Designing a minibinder against ThiS

The starting design is a helical minibinder of 86 residues that lays its first, second and fourth helices against the bacterial thiamine biosynthesis protein ThiS. Nothing here is measured in an experiment: the structures and the effects on binding are all computational predictions.

Target sequence: MHLMVNGQEKELAAGSTVADLVADCGFRPGSVVVERNEEIVSGEAWRDVQLATDDVIEIVQFMGGGC

Starting binder: SSLSERLLMAVLDSIRNNSSIDPEKLVKIVLRILRVIFPDAEKERRLIERISEAGKNVLSNPEAFEEAFREVLRKHGDKIDRWLSQ

In helix 1 of the binder, R6 and L7 meet F62 in a target loop, and R6 also reaches the neighboring M63. Helix 2 crosses the target's strands, with L26 and I29 resting on target V60 and I33 on target V33 and I40. Beside these nonpolar contacts, binder K25 forms a salt bridge with target E58, and binder R32 with target E35 and E38. From helix 4, W83 lies against target I40 and S42 and L84 against target F62, while the binder's last residue, Q86, touches target E44.

Each variant is built on the running best and compared with it. Changes always refer to the binder.

1. Problem: What does W83V, in helix 4, do to the starting design? Solution: Predicted affinity stays about level. The tryptophan's contacts with target I40 and S42 give way to a backbone hydrogen bond between the valine and target G43. Elsewhere, binder I21, I29 and V36 gain nonpolar contacts, while R6, L26 and I33 each lose one. The gains and losses appear to cancel, and the starting design remains the running best.

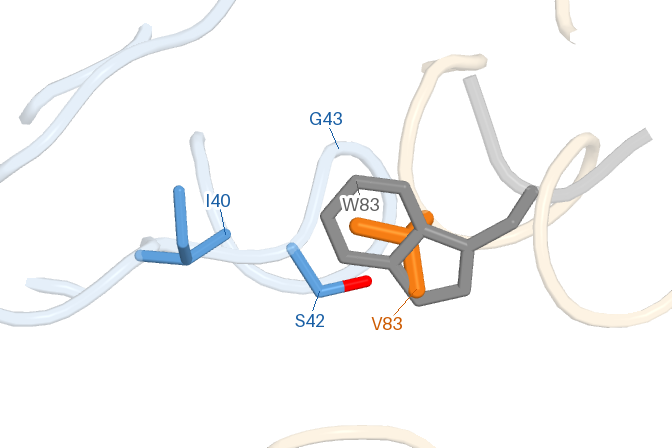
W83V beside target I40, S42 and G43, with the old side chain gray, the new one orange and the target's residues blue. In every panel, a dashed line is a polar contact in that particular model; only those that persist from model to model count as bonds in the text.

2. Problem: How does L7Y, in helix 1, fare? Solution: Predicted affinity decreases. Leucine sits against target F62, but the tyrosine variant cannot be placed on the target with confidence, so its contacts are uncertain. A larger, more rigid side chain ending in a hydroxyl may fit poorly beside the phenylalanine. L7 stays.

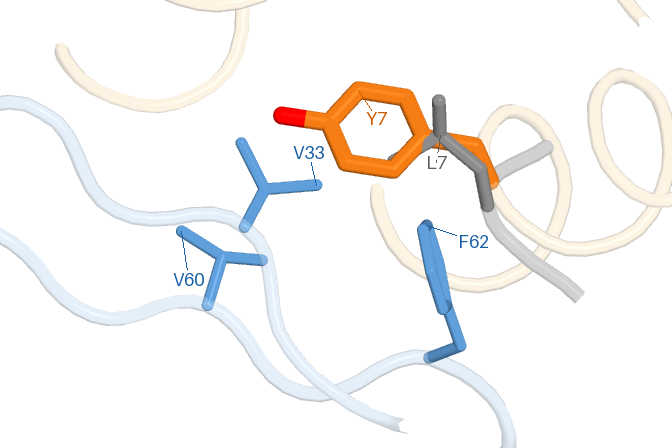
L7Y with target V33, V60 and F62.

3. Problem: What follows from I33T, in helix 2? Solution: Predicted affinity increases. Isoleucine presses against target V33 and I40, whereas the smaller, more polar threonine only grazes them. Meanwhile binder V36, a turn along the helix, gains contact with target I40. Trimming the side chain may let this stretch of helix settle more comfortably. This variant becomes the running best.

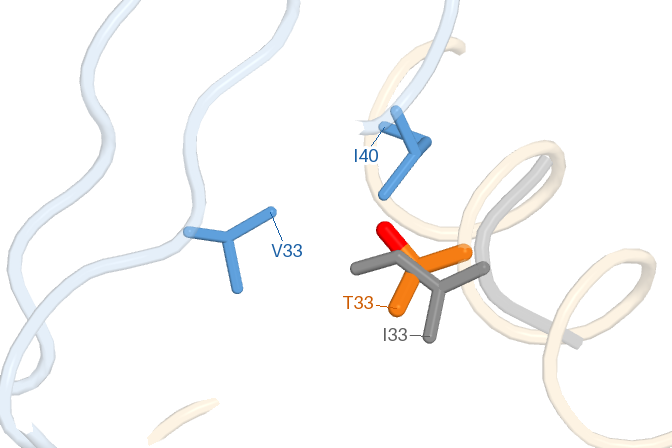
I33T with target V33 and I40.

4. Problem: What happens with T33I/W83Y, in helices 2 and 4? Solution: Predicted affinity decreases sharply. In place of threonine's light touch on target V33 and I40 and tryptophan's contact with target I40 and S42, there is no dependable binding arrangement to inspect. Restoring I33 makes this the starting design with only W83Y added, which casts suspicion on the tyrosine. Since valine is tolerated there, the trouble may be tyrosine's shape or hydroxyl more than the loss of tryptophan. Neither change is kept.

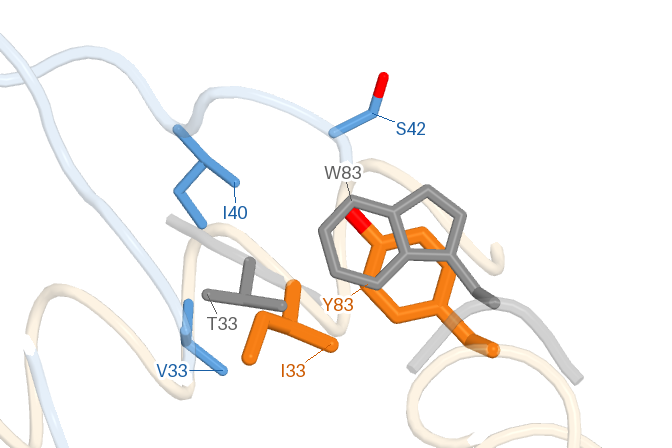
T33I/W83Y with target V33, I40 and S42.

5. Problem: Where does R6Q, in helix 1, leave the design? Solution: There is no appreciable change in predicted affinity. Arginine leans on target F62, while the neutral glutamine turns to target M63, which binder L3 now also reaches. One contact is traded for others, and the positive charge seems dispensable. The running best stands.

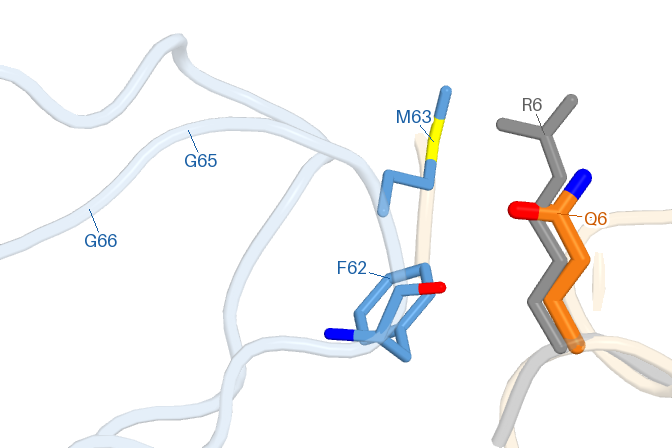
R6Q with target F62, M63, G65 and G66.

6. Problem: What is the effect of Q86H, at the binder's C terminus? Solution: Predicted affinity holds steady. Glutamine lies against target E44, and histidine merely brushes G43 and E44 on the target. Loosening this contact costs little, as might be expected at a mobile chain end. Q86 is retained.

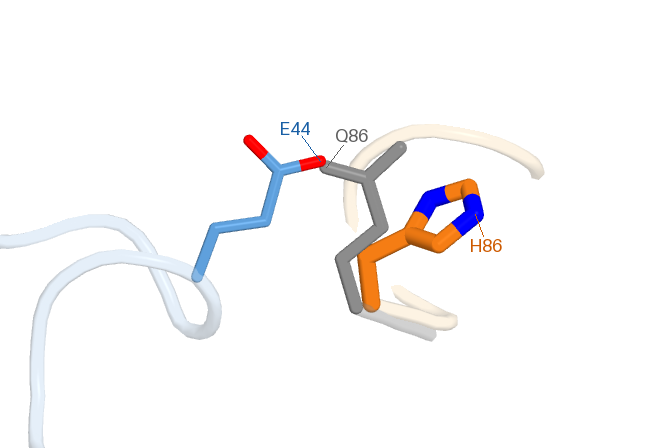
Q86H with target E44.

7. Problem: How does R6N, in helix 1, compare with the running best? Solution: Here predicted affinity increases. Both arginine and asparagine rest against target F62, so the contacts alone do not explain the gain. Glutamine also removes the charge and brings no benefit, which suggests that asparagine's shorter reach matters, perhaps by holding its amide near the target's backbone. N6 is carried forward.

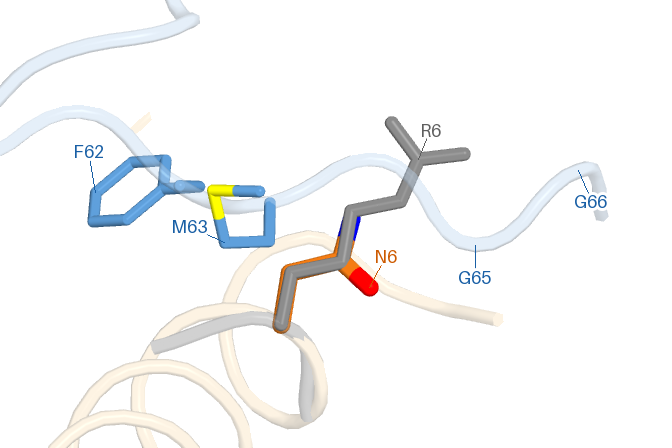
R6N with target F62, M63, G65 and G66.

8. Problem: What comes of S20E, in the loop after helix 1? Solution: Predicted affinity is essentially unchanged. Neither serine nor glutamate keeps a lasting contact with the target, so the added negative charge probably just faces solvent. S20 stays.

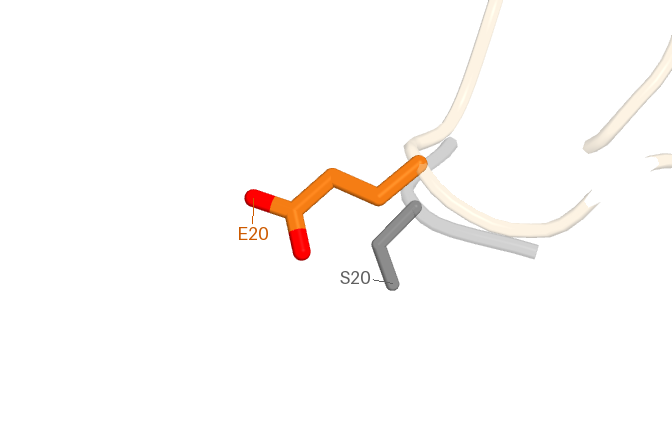
S20E, with no target residue close enough to be drawn.

9. Problem: And I15V, in helix 1? Solution: The variant is about even with the running best in predicted affinity. This position makes no stable contact with the target before or after, and the binder appears to tolerate one less carbon here. The change is not adopted.

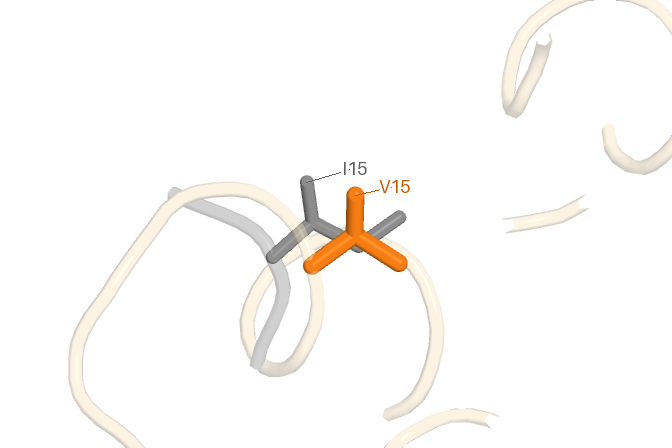
I15V, with no target residue near enough to show.

10. Problem: What does S1I do at the binder's N terminus? Solution: Predicted affinity decreases. Neither residue holds a contact with the target, so the interface offers no explanation. Serine often caps the start of a helix, which isoleucine's side chain cannot do, but that is only a possible reason. S1 remains.

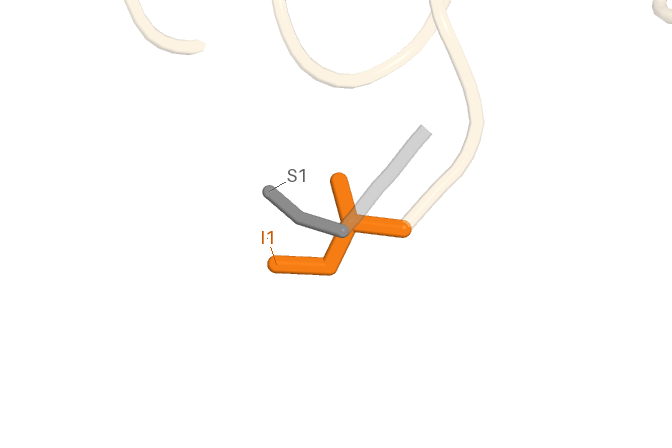
S1I, with no target residue in drawing range.

11. Problem: How does the design respond to A10V, in helix 1? Solution: The change increases predicted affinity. Alanine only skims target Q61, whereas valine reaches the side of target F62. Its two extra methyl groups plausibly fill a gap beside the aromatic ring and bury more nonpolar surface. V10 joins the running best.

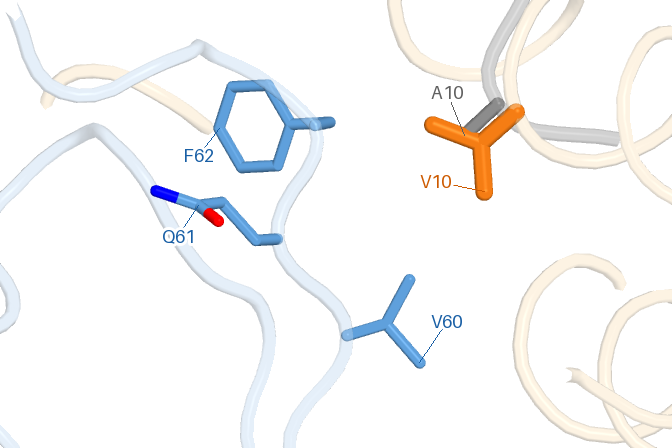
A10V with target V60, Q61 and F62.

12. Problem: What is the result of L84M, in helix 4? Solution: A decrease in predicted affinity. Methionine meets target F62 just as leucine does, so no lost partner accounts for it. The branched leucine may match the space better than a longer, more flexible chain. L84 is kept.

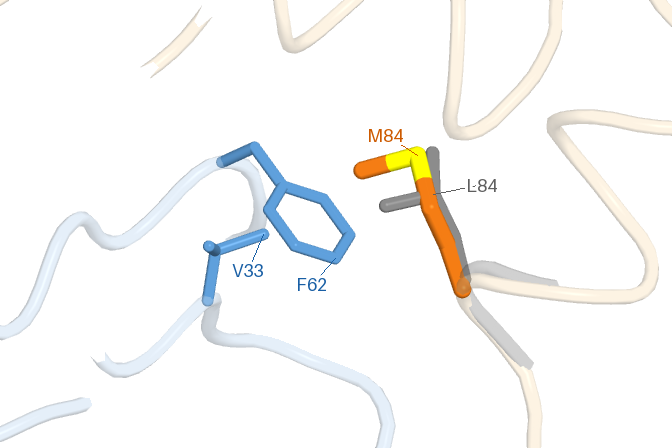
L84M with target V33 and F62.

13. Problem: What about L84F at the same position? Solution: Predicted affinity decreases by a wide margin. Phenylalanine preserves leucine's contact with target F62 and adds one with target V33, yet touching more does not mean fitting better. Together with the methionine result, this suggests a space suited to leucine's shape, which a rigid ring overfills. The running best is unchanged.

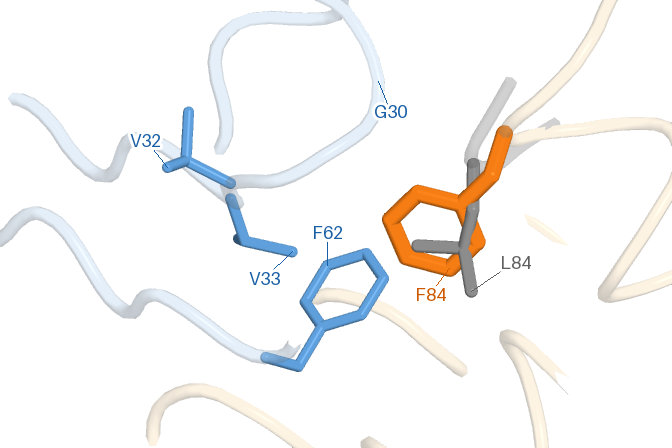
L84F with target G30, V32, V33 and F62.

14. Problem: How does K25E, in helix 2, turn out? Solution: With this change, predicted affinity decreases. Lysine lies along target E58 and forms a salt bridge with it, while glutamate makes no steady contact. Reversing the charge removes an attraction and probably adds repulsion from this acidic patch. K25 stays.

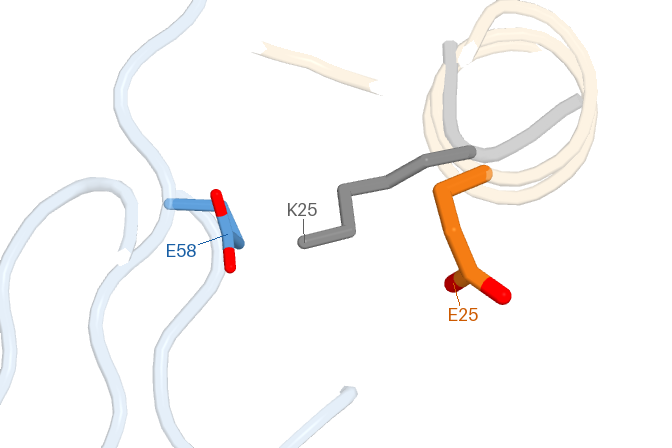
K25E with target E58.

15. Problem: What does L3V/L26V/V36L/Q86S do, across helices 1 and 2 and the C terminus? Solution: Predicted affinity decreases steeply. Binder position 3 still meets target F62 and M63, position 36 still meets target I40, and position 86 remains marginal. Binder R32 even gains a salt bridge with target E38. The clearest loss is at position 26, where valine no longer reaches target V60. That is a plausible cause, but four simultaneous changes leave the blame unassigned. All are discarded.

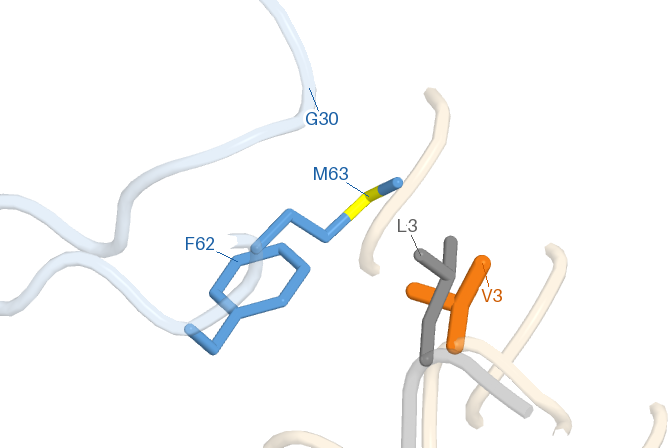
L3V with target G30, F62 and M63.

16. Problem: What is the outcome of D22S/D78A, in the loop before helix 2 and in helix 4? Solution: Predicted affinity increases. Neither position has a persistent target contact before or after, so direct contacts do not explain it. Removing two negative charges may ease the approach to a target face rich in glutamates, and alanine also suits a helix better than aspartate does. Both changes are carried forward, their separate effects unknown.

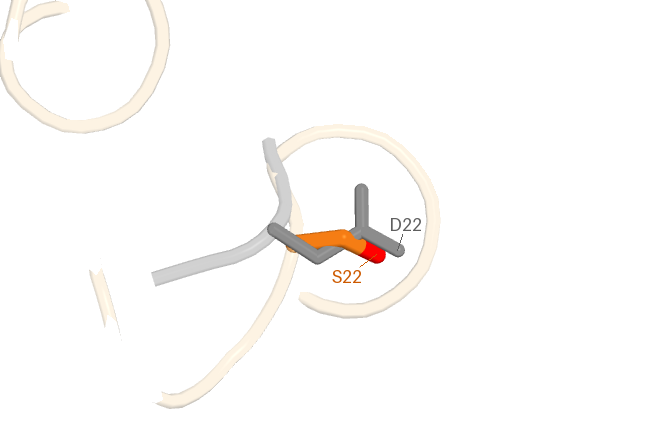
D22S, with no target residue close enough to appear.

17. Problem: How does L3P/A41G/K43E/K79R fare, with changes in helix 1, a loop, helix 3 and helix 4, respectively? Solution: The set increases predicted affinity. Only binder position 3 touches the target: leucine contacts F62 and M63, and proline keeps just F62. Proline is often comfortable in a helix's first turn and may stiffen it, but the contacts do not account for the gain, and no single change can claim it. All four enter the running best.

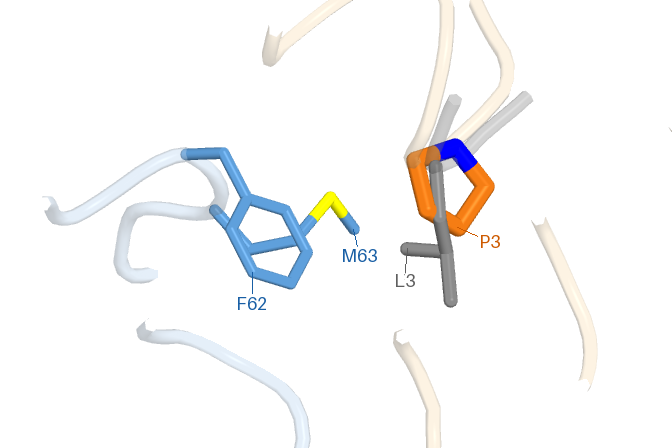
L3P with target F62 and M63.

18. Problem: What happens with V10A/L26I/I29V/T33S, in helices 1 and 2? Solution: For this combination, predicted affinity decreases. Alanine at binder position 10 only grazes target V60, Q61 and F62, and binder N6 loses a hydrogen bond that the running best makes to the backbone of target F62. Position 26 keeps target V60, position 29 trades target E58 for V33 while holding E35 and V60, and position 33 remains a light touch. Undoing the helpful A10V probably contributes, though the other changes may too. None is kept.

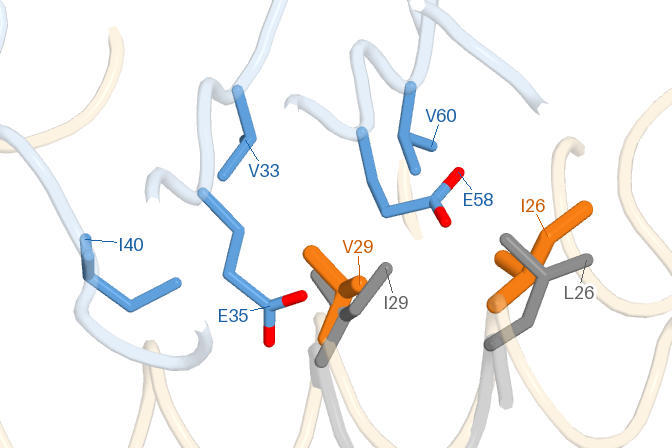
I29V and L26I with target V33, E35, I40, E58 and V60.

19. Problem: What does S20N/S85E do, in the loop after helix 1 and in helix 4? Solution: Predicted affinity hardly moves. Before and after, binder position 20 just brushes the target's N6 and position 85 the target's G30. Both lie at the rim, where one polar side chain seems to serve as well as another. The running best stands.

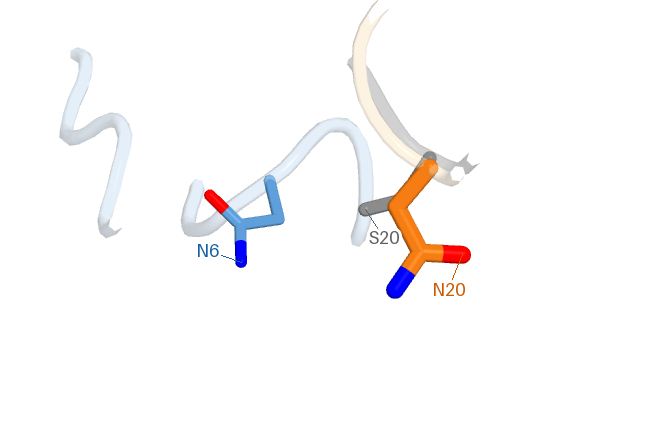
S20N with target N6.

The overall best is variant 17, which carries L3P/R6N/A10V/D22S/I33T/A41G/K43E/D78A/K79R. Its predicted affinity is far higher than the starting design's, and its interface is modelled with confidence.

Final binder: SSPSENLLMVVLDSIRNNSSISPEKLVKIVLRTLRVIFPDGEEERRLIERISEAGKNVLSNPEAFEEAFREVLRKHGARIDRWLSQ

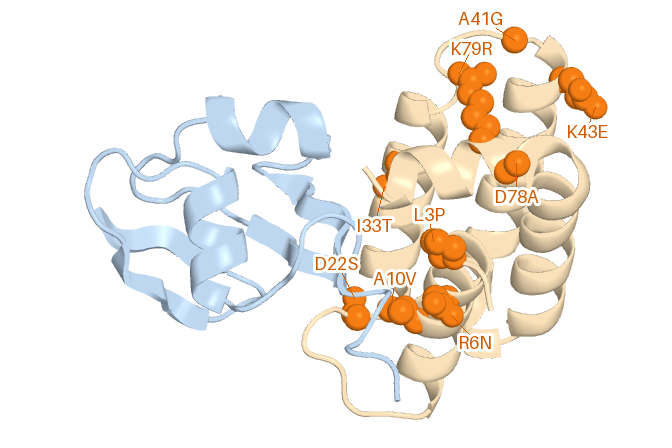
The final complex, with the target pale blue, the binder pale orange and the side chains that differ from the start as orange spheres.

The predictions favor a binder that surrounds target F62 with compact nonpolar side chains, here P3, L7, V10 and L84, along with a short amide, N6, that hydrogen bonds to the backbone of F62. On the target's strands, they favor aliphatic residues such as binder L26 and I29 over V60, with the small T33 near target V33. Target I40 is covered by binder V36 and W83, although valine does about as well at 83. The acidic patch suits positive side chains: in the final model, binder K25 and R32 both form salt bridges with target E35, and lie against target E58 and E38, respectively. At the rim, binder positions 20, 85 and 86 tolerate the polar alternatives tried.

The predictions disfavor tyrosine at binder position 7 and probably at 83, methionine and especially phenylalanine at 84, glutamate at 25, and isoleucine at 1. Shortening L26 is suspect, though it is never tested alone. Around F62 above all, they favor a close fit in shape over added bulk.